Target, phage tail assembly chaperone-like domain-containing protein: MANTLDEFRSERNAALQASDCLYLSDVQQKLELDEGSIATLDIYRQELRDATTGVTDDNASDAVLPKPVDPQIAAFLKIDIS

Starting minibinder: MRRAEYYRSLEDIRREYPNDREIQRLVDRIDRLLDNASDPASAEFLDTLRDLIMELWDVVDEREQ

Here is the predicted structure of the unmutated complex.
């Protein structure tokens, strides 16, 4: 849980970094990712980049990072989307 | 993000940094991990893969600065 804007940005950046490997074709092939799942990766990462809009030190504890909608992406990142 | 969002391969990275020993070692380690993994759903494999690729991208980012 973030208490400041800087902490929230760090959590957002960590999520971007965790998803970076999914852009390597070698990884996509090994994990047998569907082309549809790969296409949603750009959408998820744009949501992450946009997530800091309106977040301040005063409201950072209420801010929530977006989650991927795709089950295959979420499973790889260990994000519960149930 | 220049490095991640170009949908490139490990071979592309090898060619872009042909004389960088640290990058070449990281790519070799990732290649071996991918070749040797019998269960790509295992937590051990996925954790190791994510760690190595994060390390690779950190080094690549340093070179591009």
């Amino acid at each position: 849980m973030a208490n400041t804007l800087d902490e929230f940005r760090s959590e957002r950046n960590a999520a971007l970094q965790a998803s970076d490997c999914l852009y390597l074709s070698d990884v996509q092939q090994k994990l047998e990712l569907d082309e549809g799942s790969i296409a949603t990766l750009d959408i998820y990462r744009q949501e992450l980049r946009d997530a800091t809009t309106g977040v301040t030190d005063d409201n950072a504890s209420d801010a929530v990072l977006p989650k991927p909608v795709d089950p295959q992406i979420a499973a790889f990142l260990k994000i519960d989307i149930s | 993000m220049r490095r991640a969002e170009y949908y490139r391969s490990l071979e592309d990275i090898r060619r872009e940094y042909p004389n960088d020993r640290e990058i070449q070692r990281l790519v070799d380690r990732i290649d071996r991990l991918l070749d040797n993994a019998s269960d790509p759903a295992s937590a051990e494999f996925l954790d190791t893969l994510r760690d190595l690729i994060m390390e690779l991208w950190d080094v690549v980012d340093e070179r591009e600065q």

All structures and outcomes below are computed predictions, and none has been confirmed by experiment.

Design 1 combines p.Arg8His, p.Leu10His and p.Leu34Arg. In the starting binder, its parent, Arg8 hydrogen-bonds backbone to backbone with target Ser25, Leu10 rests against target Leu24 and Asp26, and Leu34 against target Asp26 and Lys30. In terms of predicted binding, the combination is a large step backward. No reliable pose emerges, and the loss cannot be assigned to one change.

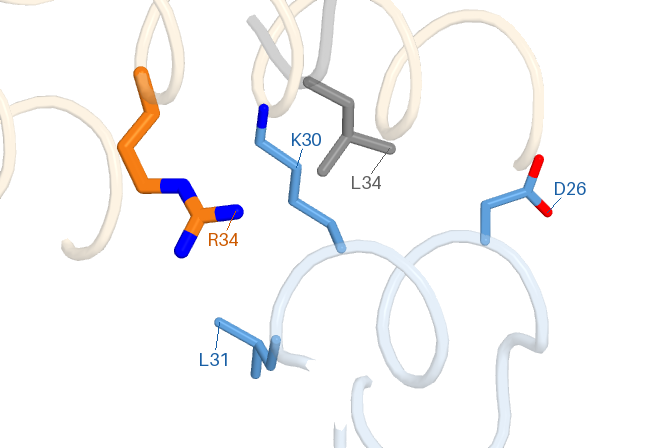
The p.Leu34Arg change is overlaid on the parent's pose near target Asp26, Lys30 and Leu31, with the old side chain gray, the new one orange and target residues blue. Each close-up shows one of several predicted models, with close polar atoms joined by dashes; only those that persist from model to model count as bonds in the text.

Design 2 carries p.Tyr6Lys, at a loop position with no lasting target contact. The modeled complex suggests that the change tightens binding, and this design becomes the parent. Lys6 also stays clear of the target, so the effect is probably indirect. Binder Phe45, Leu46 and Arg50 gain contacts with target Lys30, Ala75 and Lys78, respectively, while binder Glu5 loses its salt bridges to target Arg45 and Arg49.

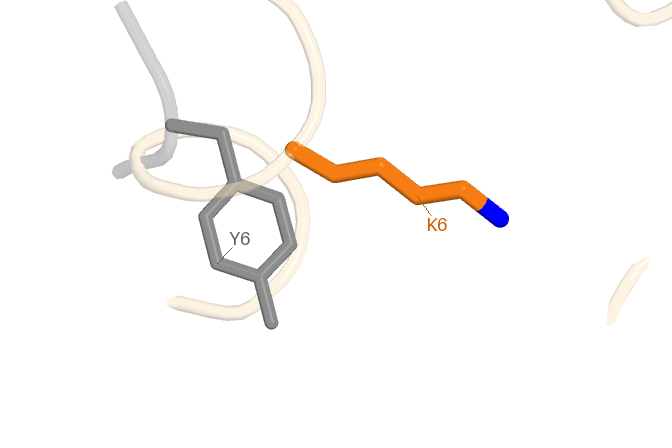
The p.Tyr6Lys change is shown with the earlier binder overlaid on the variant's pose.

Design 3 combines p.Arg3Glu, p.Asp31Leu and p.Leu46Phe. In the parent, Arg3 forms a salt bridge with target Asp20, Asp31 lies near the like-charged target Asp26, and Leu46 touches target Ala75 and Phe76. In simulations of the complex, the variant is predicted to bind less favorably than the parent. Glu3 disengages, Leu31 only grazes target Asp26, and Phe46 contacts target Leu31 and Phe76. The lost salt bridge may contribute, but its effect is not isolated.

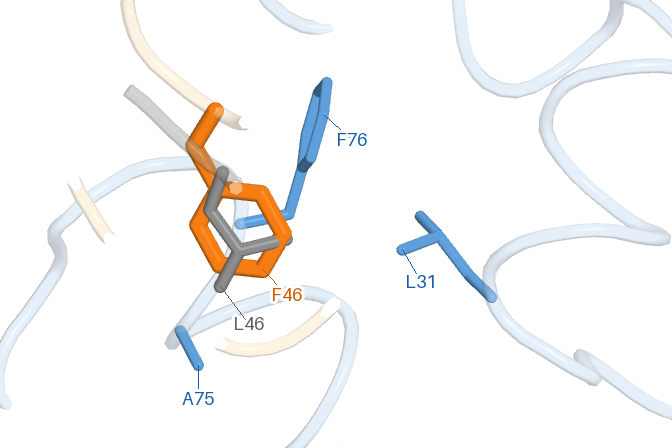
The p.Leu46Phe change is shown with target Leu31, Ala75 and Phe76.

Design 4 introduces p.Arg8Leu, p.Phe45His and p.Leu49Glu. The original residues meet target Ser25, Lys30 and Phe76, respectively. The variant is predicted to bind far less strongly, and it cannot be placed on the target with confidence. One possible cause is the cost of setting a charged glutamate beside the ring of target Phe76.

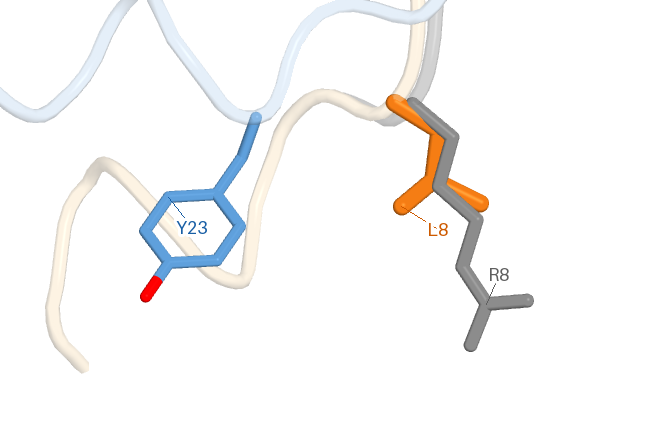
The p.Arg8Leu change is shown with target Tyr23.

Design 5 carries p.Met54Phe in the third helix, where methionine only brushes target Gln17 and Ala18. Put simply, the binder is expected to stick about as tightly as before, and the parent is retained. Phe54 settles against target Ala18, but this contact with a small side chain apparently adds little.

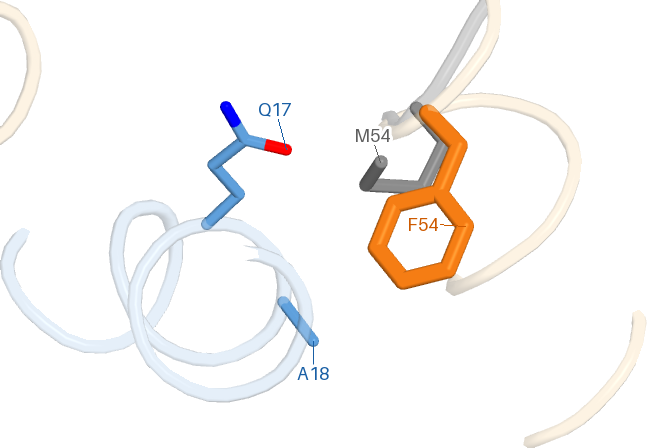
The p.Met54Phe change is shown with target Gln17 and Ala18.

Design 6 combines p.Glu11Asp in the first helix with p.Glu44Arg and p.Asp51Asn in the third. None of the original residues consistently touches the target. The computed verdict is improved binding, and all three changes pass into the new parent. The new residues also lie off the interface, so contacts do not explain the gain. Reduced negative charge on the binder might suit a site containing target Asp20 and Asp26.

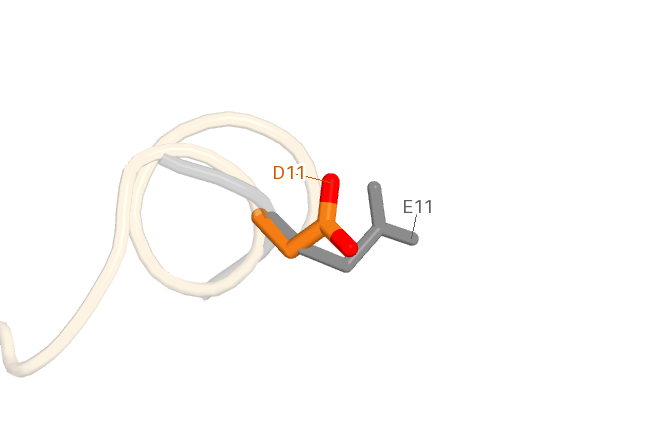
The p.Glu11Asp change is shown, with no target residue near enough to draw.

Design 7 introduces p.Arg8Leu, p.Leu46Asp and p.Leu49Ile. In the parent, Arg8 bonds through its backbone to target Ser25, while Leu46 and Leu49 both lie against target Phe76. For predicted binding, the set is a major setback. Leu8 keeps the backbone bonds, but Asp46 and Ile49 both lose hold of the target. Weaker nonpolar packing around target Phe76 is the likely cause.

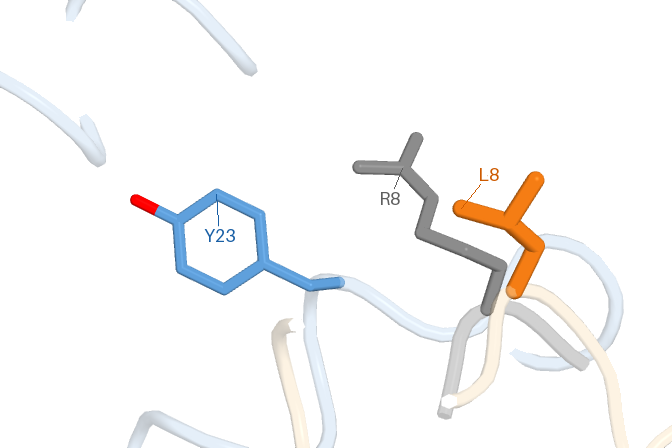
The p.Arg8Leu change appears beside target Tyr23.

Design 8 carries p.Asn36Glu, at a second-helix position without a persistent target contact. The modeled complex suggests essentially no change in binding, and the parent stays. Glu36 likewise finds no partner, which probably explains why the added charge matters so little.

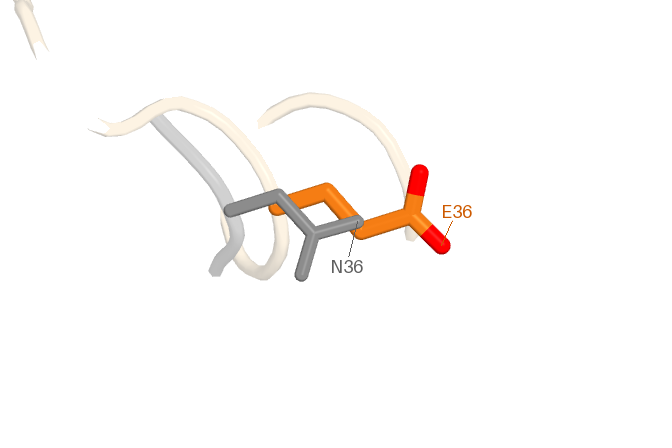
The p.Asn36Glu change appears with no target residue in drawing range.

Design 9 combines p.Ala4Arg, p.Leu10His and p.Leu46Lys. The parent's Ala4 touches target Asp20 and Tyr23, its Leu10 target Asp26, and its Leu46 target Ala75 and Phe76. In simulations, the variant is predicted to bind far less favorably and has no dependable pose. Placing polar or charged groups at three nonpolar contact positions plausibly disrupts packing, although their shares are unknown.

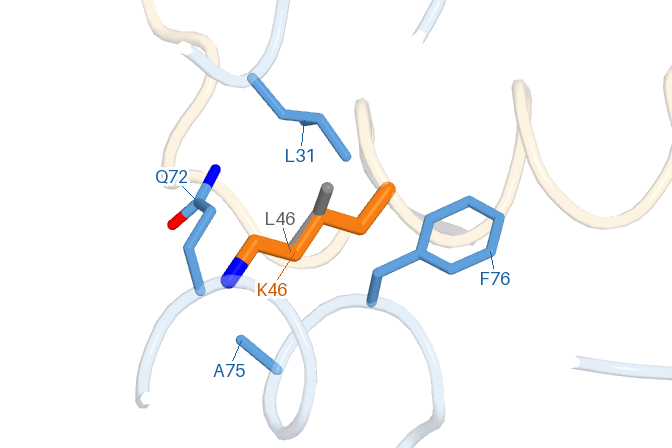
The p.Leu46Lys change is overlaid on the parent's pose near target Leu31, Gln72, Ala75 and Phe76.

Design 10 carries p.Leu10Ser alone. This first-helix leucine lies against target Asp26 and hydrogen-bonds to it through the binder backbone. The variant is expected to bind much less strongly, and its placement becomes uncertain. Serine could offer the same backbone bond, so the missing nonpolar bulk is probably what matters.

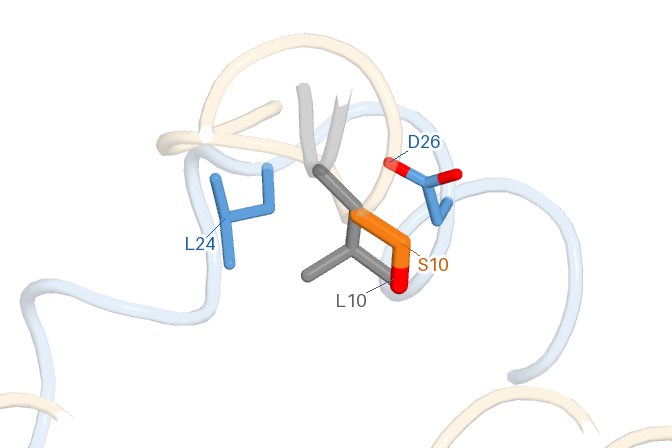
The p.Leu10Ser change is overlaid on the parent's pose near target Leu24 and Asp26.

Design 11 introduces p.Arg8Glu, p.Phe45His and p.Leu46Met. In the parent, Arg8 bonds to target Ser25, Phe45 leans on target Lys30, and Leu46 meets target Ala75 and Phe76. Put simply, the binder is expected to stick far less tightly. Glu8 preserves the backbone bonds, His45 scarcely reaches target Lys30, and Met46 trades target Ala75 for target Leu31. Binder Pro40 and Leu49 also part from target Lys30 and Phe76, respectively, suggesting looser packing at both sites.

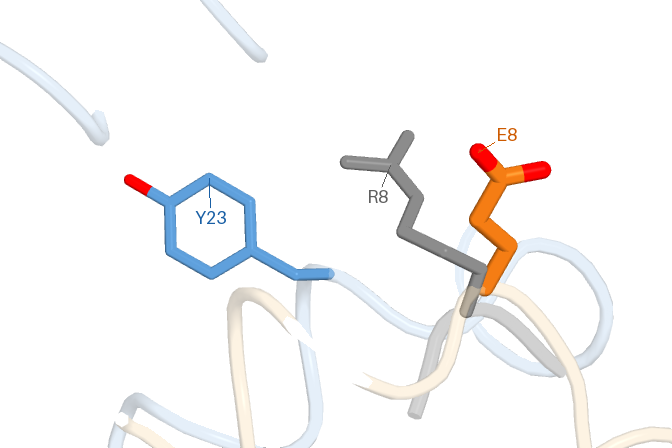
The p.Arg8Glu change is shown with target Tyr23.

Design 12 carries p.Trp57Leu in the third helix, where tryptophan contacts target Cys21 and Leu24. The predicted verdict is greatly improved binding, and this design becomes the parent. Leu57 sits against target Asp20 and Cys21. Binder Met54 gains contacts with target Gln17 and Ala18, and binder Arg2 with target Asp20, although some contacts elsewhere lapse. The smaller side chain may let the helix seat more closely.

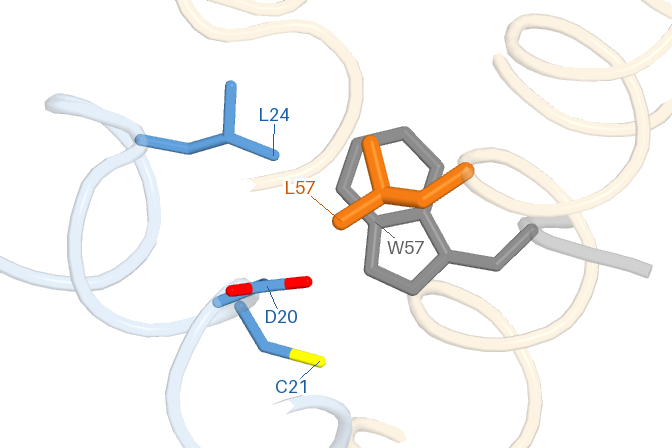
The p.Trp57Leu change is shown with target Asp20, Cys21 and Leu24.

Design 13 carries p.Leu10Phe, replacing the leucine that rests on target Asp26. In terms of predicted binding, it is neither a clear gain nor a clear loss, and it is not kept. Phe10 retains the backbone bond to target Asp26 and also reaches target Leu24 and Val27, while binder Arg3 loses its salt bridge. The position appears to accept either large nonpolar side chain.

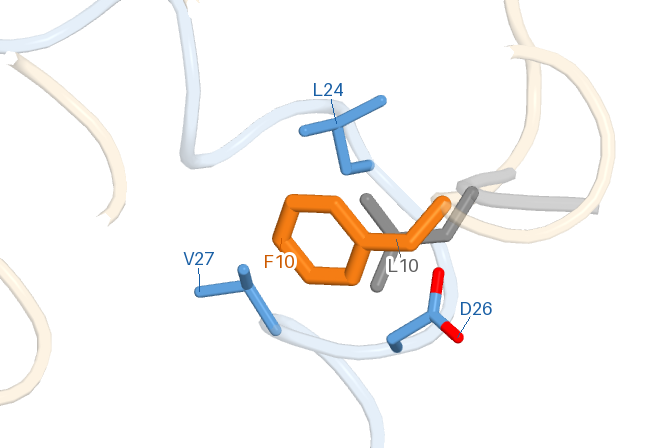
The p.Leu10Phe change is shown with target Leu24, Asp26 and Val27.

Design 14 carries p.Leu34Phe in the second helix, where leucine touches target Lys30 and forms a backbone hydrogen bond to it. The modeled complex suggests that binding loosens sharply. Phe34 keeps both interactions and adds target Asp26, but binder Pro40 leaves target Lys30 and binder Met54 leaves target Gln17. The ring may be too bulky to fit without shifting the binder.

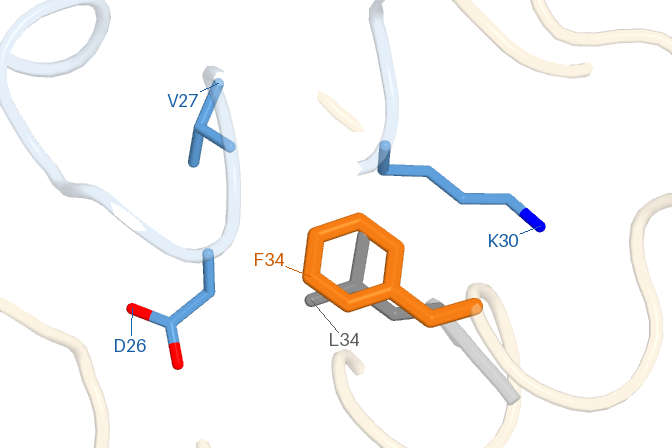
The p.Leu34Phe change is shown with target Asp26, Val27 and Lys30.

Design 15 combines p.Leu34Val, p.Phe45Lys and p.Leu57Phe. The parent's Leu34 and Phe45 both contact target Lys30, and its Leu57 contacts target Asp20 and Cys21. In simulations, the variant's computed binding is much less favorable, with no well-defined arrangement on the target. Repulsion between the new lysine and target Lys30 is plausible, but either accompanying change could also contribute.

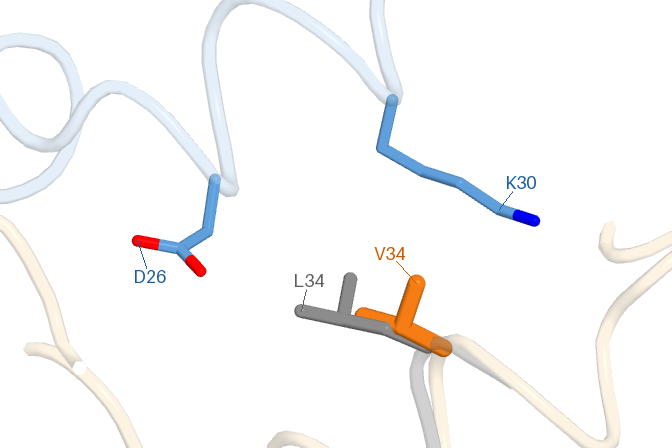
The p.Leu34Val change is overlaid on the parent's pose near target Asp26 and Lys30.

Design 16 carries p.Arg50Met. This third-helix arginine lies against target Phe76 and hydrogen-bonds to its backbone, close to the like-charged target Lys78. The variant is predicted to bind far less strongly. Met50 touches target Phe76, Leu77 and Lys78, but its side chain cannot donate a hydrogen bond. That bond apparently outweighs both the added packing and any relief of repulsion.

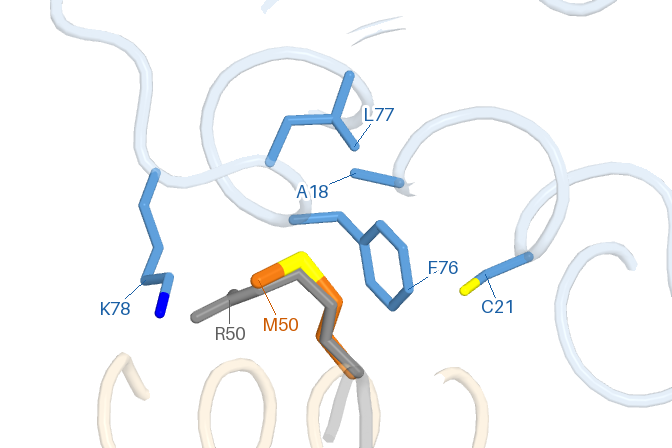
The p.Arg50Met change is shown with target Ala18, Cys21, Phe76, Leu77 and Lys78.

Design 17 carries p.Leu46Arg, where the third-helix leucine covers target Ala75 and Phe76. Put simply, the modeled binder sticks much less tightly. Arg46 reaches the same residues, but binder Met54 loses target Ala18 and Cys21, and other contacts rearrange. A charged group is probably costly on this nonpolar patch even when contact is maintained.

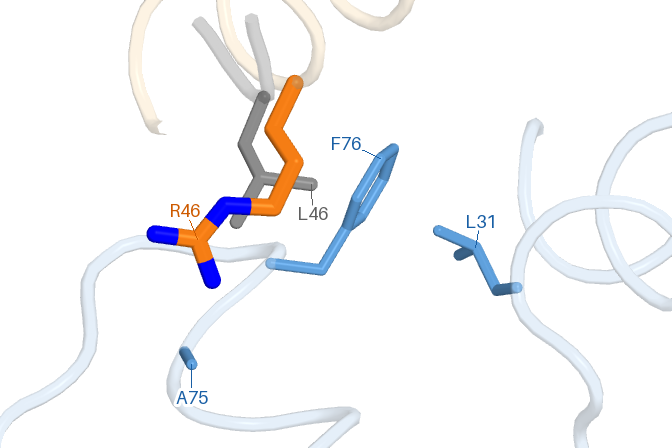
The p.Leu46Arg change is shown with target Leu31, Ala75 and Phe76.

Design 18 combines p.Arg2Met, p.Leu46Ile and p.Leu57Phe. In the parent, Arg2 touches target Asp20 and Tyr23, Leu46 target Ala75 and Phe76, and Leu57 target Asp20 and Cys21. The computed verdict is greatly reduced binding. Met2 only skims target Arg45, Ile46 keeps just target Phe76, and Phe57 adds target Leu24. Binder Arg50 loses its hydrogen bond, and binder Met54 withdraws from target Gln17 and Ala18. The third helix may seat less well, although no single change can be blamed.

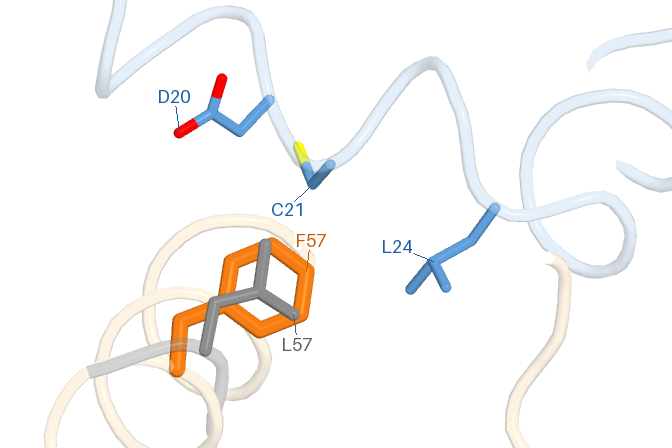
The p.Leu57Phe change is shown with target Asp20, Cys21 and Leu24.

Design 19 carries p.Leu46Pro, again replacing the leucine on target Ala75 and Phe76. In terms of predicted binding, it falls far behind the parent. Pro46 makes no stable target contact, and binder Pro40 and Phe45 separate from target Lys30. Proline is short and lacks a backbone amide hydrogen, so it probably both removes packing and distorts the helix.

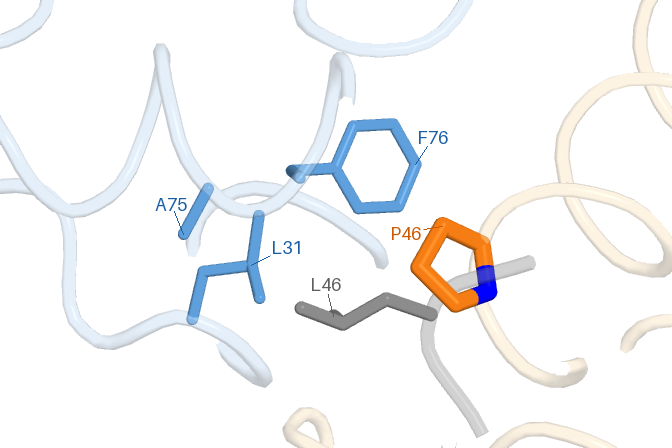
The p.Leu46Pro change is shown with target Leu31, Ala75 and Phe76.

The best design overall is design 12, which carries p.Tyr6Lys, p.Glu11Asp, p.Glu44Arg, p.Asp51Asn and p.Trp57Leu. Its interface is modeled with confidence, and its predicted binding is far better than that of the starting binder.

Its sequence is: MRRAEKYRSLDDIRREYPNDREIQRLVDRIDRLLDNASDPASARFLDTLRNLIMELLDVVDEREQ

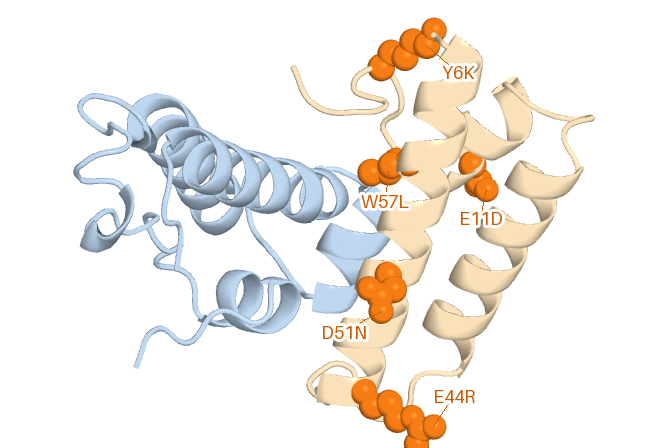
The whole complex is shown with the target pale blue, the binder pale orange and the side chains that differ from the start as orange spheres.

The predictions favor a binder whose third helix fits closely against the target, with leucine at position 46 on target Ala75 and Phe76, and arginine at 50 bonding to the backbone of target Phe76. At binder position 57, beside target Asp20 and Cys21, they prefer leucine to tryptophan. They also favor leucine or phenylalanine at binder position 10 against target Asp26, and leucine at 34 against target Lys30. Binder Phe45, Leu49 and the Arg3 salt bridge to target Asp20 appear worth keeping, although they are altered only in combination. The same holds for binder Arg8, which engages target Ser25 through its backbone.

The predictions disfavor charge or proline at binder position 46, a small polar residue at 10, an aromatic ring at 34 and loss of the hydrogen-bond donor at 50. Additional contacts alone do not ensure better predicted binding, whereas changes off the interface can help, and those that do so here make the binder's net charge less negative.